Q: The target is a DUF2203 family protein from Bacillaceae, possibly one domain of it: MFRKYFGLKEANAVLPDVREEMVHLQHLQHEYKTSYHHLQAVKKGRLQEDTTFKEDIFVLESAIDFMEIQALQLLQQLEAAGIYIKSIEKGIVAFPARLDGKSIFLSWKQGEEYISYYYEWSESMEHRRTIGKTDDD
The starting binder is a minibinder of 93 residues: MFEIFAKKAKGIKKEDIKLLIEAFELFMEFFAVRERAKKNGDSDAPKEFKEILKEAKKILKKFDKVDDENNVLLKRQKKRVKELIEMLEKFLK

Co-folded model of the target and the binder:
Amino acid sequence: MFRKYFGLKEANAVLPDVREEMVHLQHLQHEYKTSYHHLQAVKKGRLQEDTTFKEDIFVLESAIDFMEIQALQLLQQLEAAGIYIKSIEKGIVAFPARLDGKSIFLSWKQGEEYISYYYEWSESMEHRRTIGKTDDD
Amino acid sequence: MFEIFAKKAKGIKKEDIKLLIEAFELFMEFFAVRERAKKNGDSDAPKEFKEILKEAKKILKKFDKVDDENNVLLKRQKKRVKELIEMLEKFLK
Repeated sequence: MFRKYFGLKEANAVLPDVREEMVHLQHLQHEYKTSYHHLQAVKKGRLQEDTTFKEDIFVLESAIDFMEIQALQLLQQLEAAGIYIKSIEKGIVAFPARLDGKSIFLSWKQGEEYISYYYEWSESMEHRRTIGKTDDD
Repeated sequence: MFEIFAKKAKGIKKEDIKLLIEAFELFMEFFAVRERAKKNGDSDAPKEFKEILKEAKKILKKFDKVDDENNVLLKRQKKRVKELIEMLEKFLK
């Protein structure tokens, strides 16, 4: 059971905030990956540092941990609002909703101006369909 | 990936996140003192580091009470607080 069901208008109303939070998560993910690879190289001795080696590792570890904490806070805020991040890298978000007594996801992918697609709970994002333009309504 | 990373953090308690933030703030205070010491010399740094060490030990005691069995981030932060304590104890000798 989902914590919250969205109407289409309601989901589109919060979309600008979700869009900004997705950009933030993507920046954190990029910085995290870069910092993590750098830290691993320093630890393996592939990137030799002089007398500051110990302090460089401590600083790098602290920065990585902070990025993880920030990401955790953002994801928990979205979860508390009932909003599901399906992919940070691809910018995919799902809003639980109901259509004709069925549980569905309102589907948004970064780059789309509005929420224009949905898919049923038993389906995946690849099978999403256009909202509100059904020939058989 | 963040998707896997967020999944590993699933089920972490709100108070555990607060503790992680406390540890981060401790590290930021340490970095700030170190930067001031580089800029203005070391005259007040030992006193400030002694205060940071005292707070680090309080935070470590909080980590000792937390169930971190299945949480990599809590384990890593606990280890890092211990490392800060060791570093400060060596510096202050």
Every structure and every outcome discussed here comes from a structure prediction model; none has been measured in an assay. The first step makes two substitutions in this starting template, L20V in helix 2 and R80Y in helix 4. What do they do?

A: The pair ranks lower than the template, which stays unchanged. Leu20 rests against the target's Ile69, while Arg80 lies over Phe58, Glu61 and Ser62 and forms salt bridges with Glu61 and Asp65. With the substitutions, the model no longer places the binder confidently, so no new contacts can be read. Tyr is probably a poor stand-in for a long, positively charged side chain beside two acids, but L20V may contribute too.

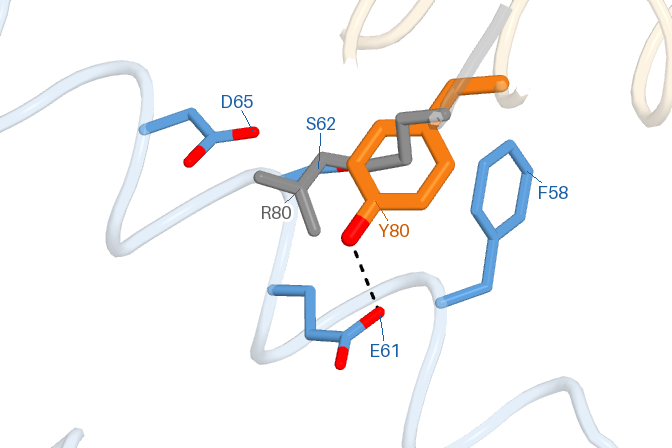
Close-up of R80Y, with the old side chain in gray, the new one in orange and the target's Phe58, Glu61, Ser62 and Asp65 in blue. In every panel, a dashed line is a polar contact in that particular model; the discussion ignores those that don't recur across predictions.

Q: The next step combines R34L in helix 2 with L73N and L84H in helix 4. How does this triple fare?

A: It underperforms the template in silico and is set aside. In the template, Arg34 forms a salt bridge with the target's Glu55, Leu73 sits against Asp65 and Glu68, and Leu84 only grazes Phe58. The variant's pose is too uncertain to show what replaces these contacts. R34L removes a positive charge facing an acid, which may be part of the cost, but the three changes can't be separated.

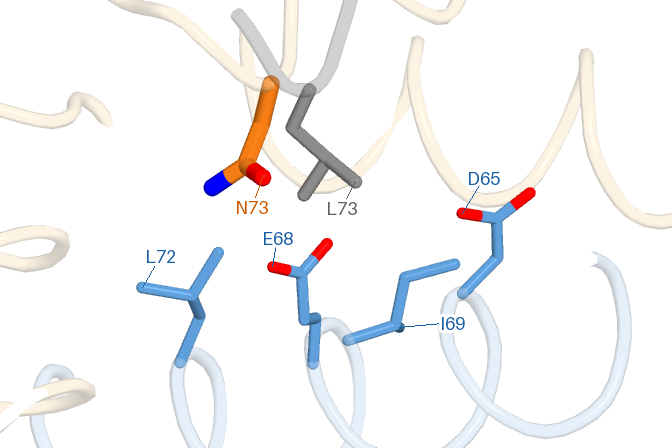
Close-up of L73N, with the target's Asp65, Glu68, Ile69 and Leu72.

Q: What about E3T in helix 1 together with E83I in helix 4?

A: This pair ranks level with the template, so it isn't carried forward. Glu3 makes only slight contact with the target's Lys86, and Thr3 has no lasting contact. Glu83 sits near Glu61, an acid beside an acid; Ile83 instead lies against Phe58. Removing that repulsion and adding a nonpolar contact might be expected to help, but Phe2 loses Ile88 and Gln77 loses Asp65, which may offset it.

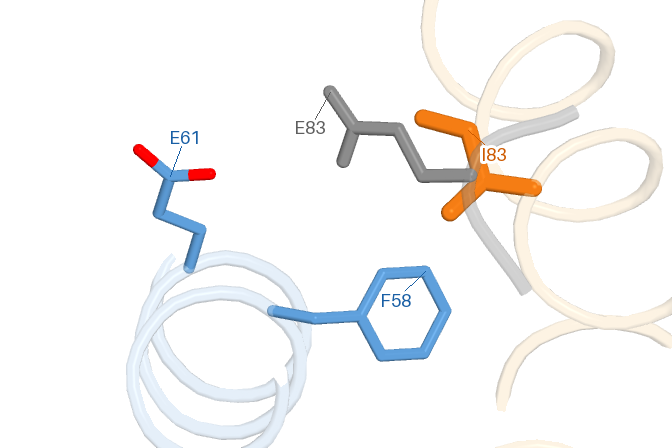
Close-up of E83I, with the target's Phe58 and Glu61.

Q: Now F30M in helix 2 is paired with R80Y in helix 4. What is the result?

A: The modelled interaction gets weaker, and the template stands. Phe30 has only a light touch on the target's Phe58, so the starting contacts give it little to lose. Arg80 has more at stake: its salt bridges to Glu61 and Asp65 and its packing on Phe58, Glu61 and Ser62. Again, Tyr's lack of positive charge is a plausible factor, though the uncertain pose leaves the share of each substitution open.

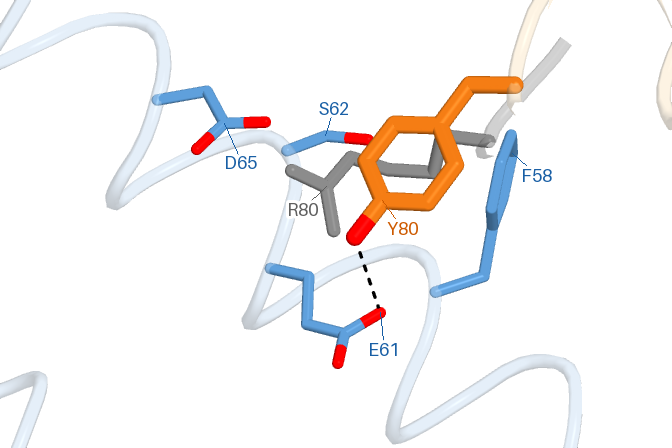
Close-up of R80Y from the pair with F30M, with the target's Phe58, Glu61, Ser62 and Asp65.

Q: The following step puts polar side chains at two positions: L20Q in helix 2 and R80N in helix 4. Where does it rank?

A: Lower than the template, which is kept. Leu20's contact is with the target's Ile69, a nonpolar neighbor that offers a Gln side chain no polar partner. Asn80 is uncharged and much shorter than Arg, so it may not reach what Arg80 reaches at Glu61 and Asp65. Either change could matter, and the model gives no dependable placement from which to choose.

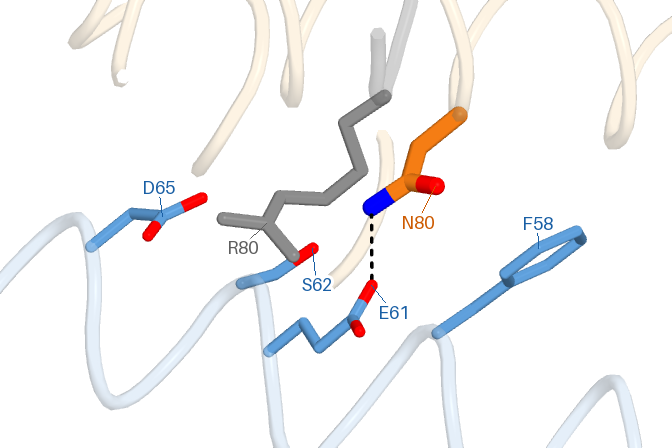
Close-up of R80N, with the target's Phe58, Glu61, Ser62 and Asp65.

Q: Three substitutions come next: F5R in helix 1, I21V in helix 2 and R80Y in helix 4. What happens?

A: The triple underperforms in silico, and the template doesn't change. Phe5 lightly touches the target's Tyr32 and Glu68, and Ile21 does the same with Ile69 and Gln73. Arg80 is again the residue with substantial contacts, to Phe58, Glu61, Ser62 and Asp65. Replacing it with uncharged Tyr is a likely contributor, but the new pose is unreliable and no substitution is tested alone.

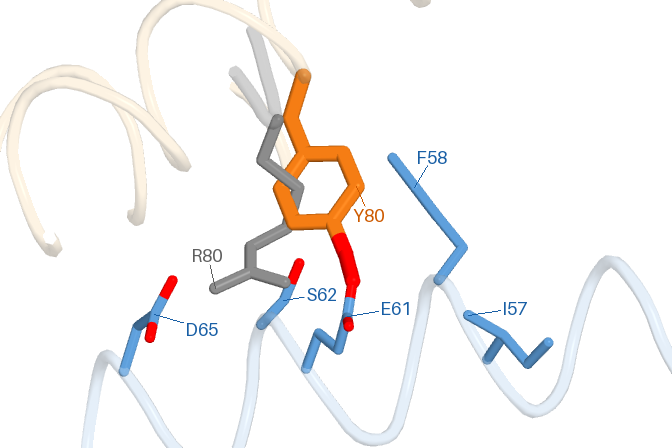
Close-up of R80Y from the triple with F5R and I21V, with the target's Ile57, Phe58, Glu61, Ser62 and Asp65.

Q: How does the template respond to F2R in helix 1 and R80Q in helix 4?

A: It holds level, so neither substitution is adopted. Phe2 packs against the target's Gln29 and Ile88; Arg2 lies against Glu89, and its backbone hydrogen-bonds to Gln29. Gln80 loses the salt bridges but keeps Phe58 and hydrogen-bonds to Asp65. Gln is long and polar, which may let it preserve part of Arg80's role. Nearby, Glu3 gains a hydrogen bond to the backbone of Ile88 but comes close to the like-charged Glu89, and Phe5 gains Leu28.

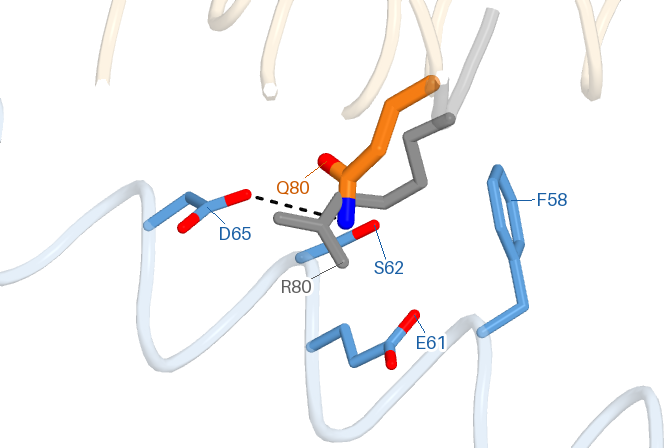
Close-up of R80Q, with the target's Phe58, Glu61, Ser62 and Asp65.

Q: What if two Phe residues become Tyr, with F5Y in helix 1 and F30Y in helix 2?

A: The prediction is essentially unchanged, and the template remains. Tyr5 turns a slight contact with the target's Glu68 into packing plus a hydrogen bond, as its added hydroxyl allows. Tyr30 swaps a light touch on Phe58 for one on Glu55. Elsewhere, Phe2 moves from Ile88 to Tyr32, Glu3 gains contacts with Ile88, including a hydrogen bond to its backbone, and Gln77 loses Asp65. These gains and losses may roughly cancel.

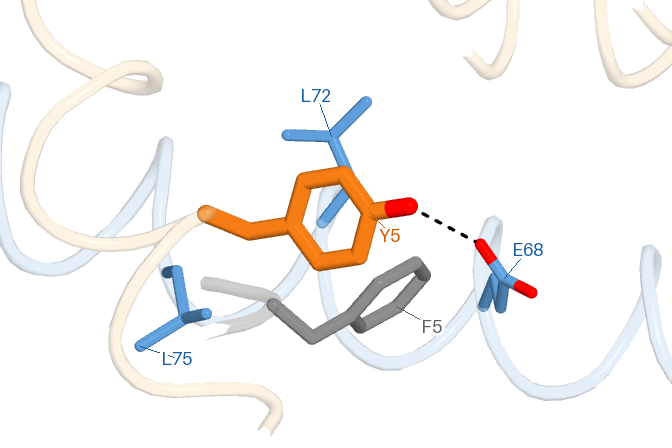
Close-up of F5Y, with the old binder laid onto the new pose and the target's Glu68, Leu72 and Leu75.

Q: Next, Leu enters at two positions: F31L in helix 2 and E83L in helix 4. Does the template change?

A: No; the pair ranks lower. Phe31 packs on the target's Phe58, Val59 and Ser62, while Glu83 sits near the like-charged Glu61. Leu would remove that repulsion and still offer a nonpolar surface at both positions, so the starting contacts don't explain the drop. The variant's uncertain pose doesn't help either.

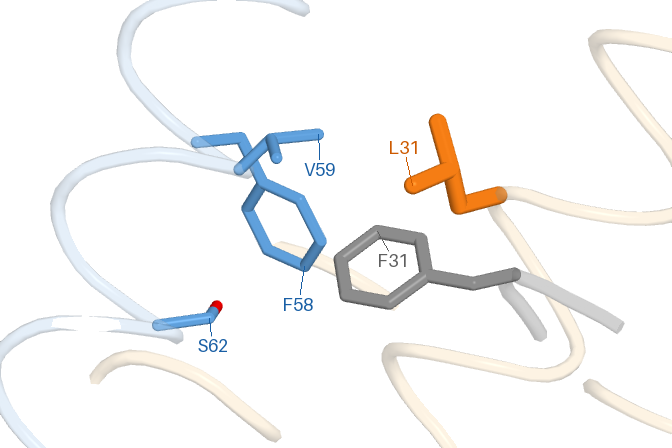
Close-up of F31L, with the target's Phe58, Val59 and Ser62.

Q: L73H and R76Q both fall in helix 4. What do they do together?

A: They weaken the modelled interaction, and the template is retained. Leu73 packs on the target's Asp65 and Glu68, and Arg76 forms salt bridges with the same two acids. Gln76 can't form those salt bridges because it carries no charge, which is a reasonable partial explanation. The contribution of His73 can't be isolated, and no trustworthy new contacts emerge.

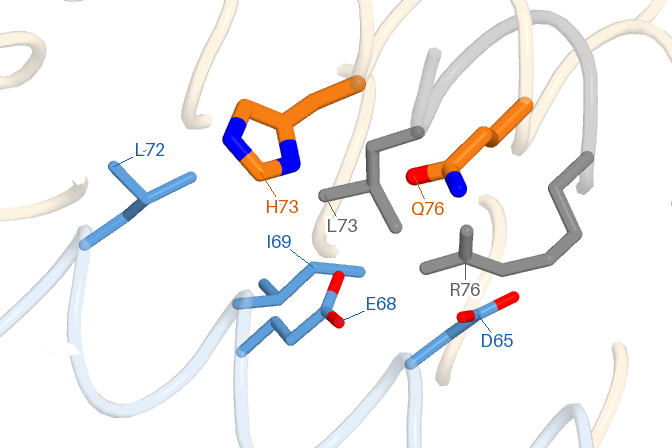
Close-up of L73H and R76Q, with the target's Asp65, Glu68, Ile69 and Leu72.

Q: What is the effect of F31Y in helix 2 with L84V in helix 4?

A: There is no clear change in rank, so the template stays. Tyr31 still packs on the target's Phe58 and Val59 but leaves Ser62; it keeps the aromatic ring, which may be why most of the contact survives. Val84, smaller than Leu, loses its slight touch on Phe58. Glu3 gains hydrogen bonds to the backbone of Ile88 and Glu89, and Leu73 gains Leu72. Met87 gives up Phe58, while Glu83 is no longer close to Glu61.

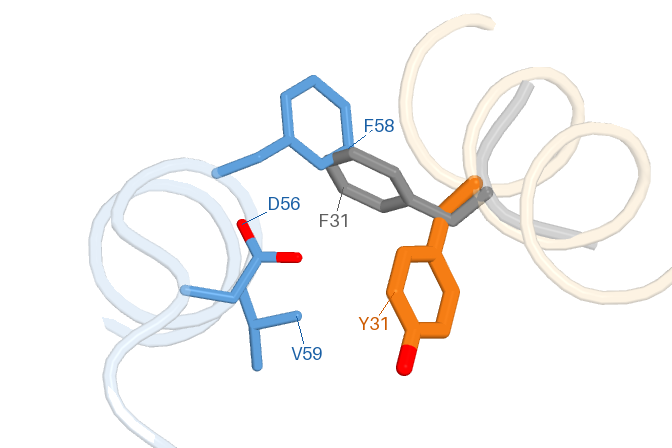
Close-up of F31Y, with the old binder laid onto the new pose and the target's Asp56, Phe58 and Val59.

Q: Helix 4 then receives Q77G and M87F. How does that compare?

A: The pair underperforms the template in silico and goes no further. Gln77 packs on the target's Asp65, and Met87 on Phe58. Gly has no side chain and tends to loosen a helix, so Q77G may be harmful, but M87F changes at the same time. With no settled pose, the model doesn't show whether Phe87 finds a place near Phe58.

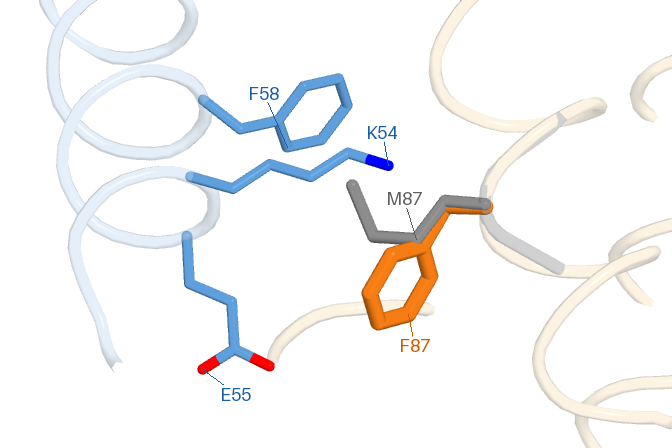
Close-up of M87F, with the variant laid onto the earlier design's pose and the target's Lys54, Glu55 and Phe58.

Q: Now consider A6I in helix 1 and I12E in the loop that follows. What do they do?

A: The pair ranks higher than the template, and both substitutions are carried forward. Ala6 barely reaches the target's Leu75; Ile6 packs on Leu75, Ile85 and Ile88. Its larger nonpolar side chain suits those neighbors, a likely source of the gain. At position 12, slight contact with Leu72 and Gln76 becomes a hydrogen bond from Glu12's backbone to Gln76, so no benefit can be traced to the Glu side chain. Phe2 also gains Tyr32, Glu3 hydrogen-bonds to the backbone of Ile88 and Glu89, and Glu83 is no longer near Glu61.

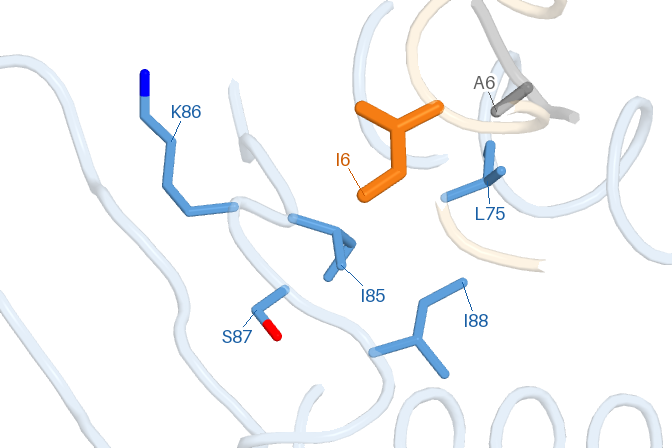
Close-up of A6I, with the target's Leu75, Ile85, Lys86, Ser87 and Ile88.

Q: With A6I and I12E in the template, two helix 2 substitutions follow: F24N and F31A. Where does this lead?

A: The modelled interaction gets stronger again, and both join the template. Phe24 packs on the target's Phe66; Asn24 keeps that contact, adds Ile69 and hydrogen-bonds to the backbone of Ser62, a polar option Phe lacks. Ala31 retains only Val59 of Phe31's three contacts. Around them, Ile21 gains Ile69, while Phe27 and Met28 gain Ser62. Ala9 loses its backbone hydrogen bond to Gln76, and Arg80 loses Phe58. The smaller side chain at 31 may ease the fit, but the pair isn't separated.

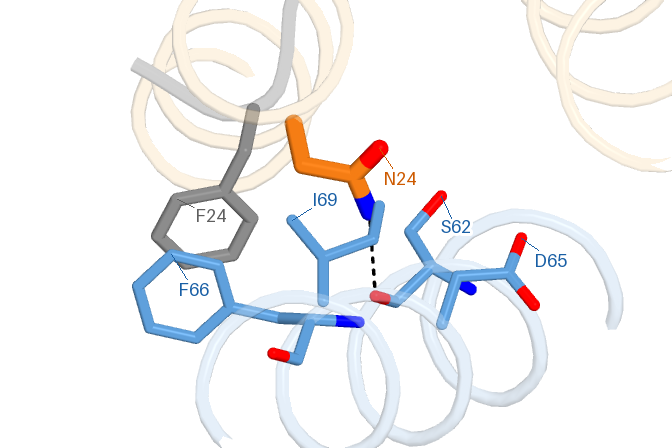
Close-up of F24N, with the target's Ser62, Asp65, Phe66 and Ile69.

Q: The updated template next takes M28A in helix 2 with R80I and M87Q in helix 4. What follows?

A: This triple ranks lower, leaving the template as it is. Met28 packs on the target's Ser62 and Ala63, and Met87 on Glu55 and Phe58; Ala28 and Gln87 keep no lasting contact. Ile80 only brushes Ser62 and Asp65, without Arg80's salt bridges to Glu61 and Asp65, as expected for an uncharged side chain. The whole pose also shifts: Phe5 gains Ala71 and Ile88, and Ile6 gains Ser87, but Phe2 loses Leu28, Ala71 and Ile88. The cost can't be assigned to one substitution.

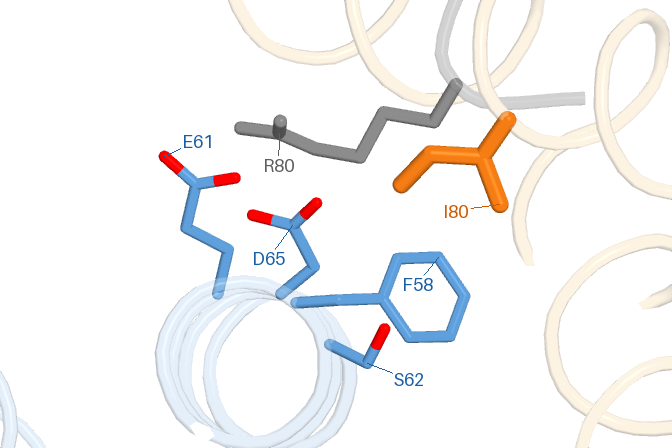
Close-up of R80I, with the target's Phe58, Glu61, Ser62 and Asp65.

Q: At the start of the binder, M1S precedes helix 1, and E3D and F5L lie within it. What does this step do?

A: It ranks far higher than the template, and all three substitutions are carried forward. Met1 packs on the target's Tyr32 and Tyr36; Ser1 instead hydrogen-bonds to Glu89. Asp3 keeps Glu3's hydrogen bonds to the backbone of Ile88 and Glu89 and adds one to Ser87. Leu5 keeps Phe5's packing on Glu68 and Leu72. Phe2's backbone gains a hydrogen bond to Gln29, Ile6 gains Lys86, and Lys8 forms a salt bridge with Glu68. Asn24 loses its hydrogen bond to Ser62, and Gln77 and Arg80 lose packing on Asp65. The added polar contacts may explain part of the gain, but not which substitution matters most.

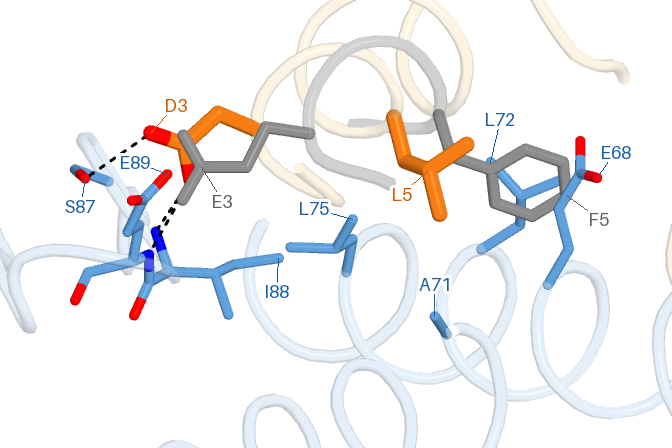
Close-up of E3D and F5L, with the target's Glu68, Ala71, Leu72, Leu75, Ser87, Ile88 and Glu89.

Q: Which design is the overall best, and what is its sequence?

A: It is the one from this last step, carrying M1S, E3D, F5L, A6I, I12E, F24N and F31A. It is predicted to be far better than the starting binder, with a confidently modelled interface: SFDILIKKAKGEKKEDIKLLIEANELFMEFAAVRERAKKNGDSDAPKEFKEILKEAKKILKKFDKVDDENNVLLKRQKKRVKELIEMLEKFLK

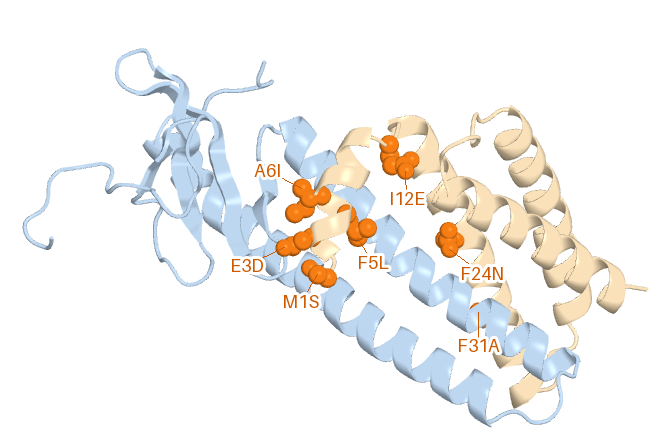
The whole final complex, with the target in pale blue, the binder in pale orange and the side chains that differ from the start as orange spheres.

Q: What, then, does this target want from a binder?

A: The predictions favor a binder that matches three regions. At the target's Ser87 to Glu89, they favor small polar side chains at binder positions 1 and 3, with nonpolar Ile6 beside Leu75 and Ile85. Position 5 accepts Leu within the best design and Tyr without a change in rank, while Arg appears only in a losing triple.

Along helix 2, Leu20, Ile21, Phe27 and Met28 supply nonpolar contacts to a surface that includes Phe58, Ala63, Phe66 and Ile69. Large aromatics aren't needed everywhere: Asn24 and Ala31 arrive together in an improved design, though their separate effects are unknown.

Facing the acids, Arg34 pairs with Glu55 and Asp56, Arg76 with Asp65, and Arg80 with Glu61 and Asp65. Position 80 favors a long polar side chain. Arg is the safest choice and Gln holds level in one pair, whereas every combination containing Tyr, Asn or Ile there ranks lower. It also seems wise to avoid uncharged replacements at 34 and 76, polar ones at 20 and 73, and Gly at 77, but each of these rests on combined substitutions and remains tentative.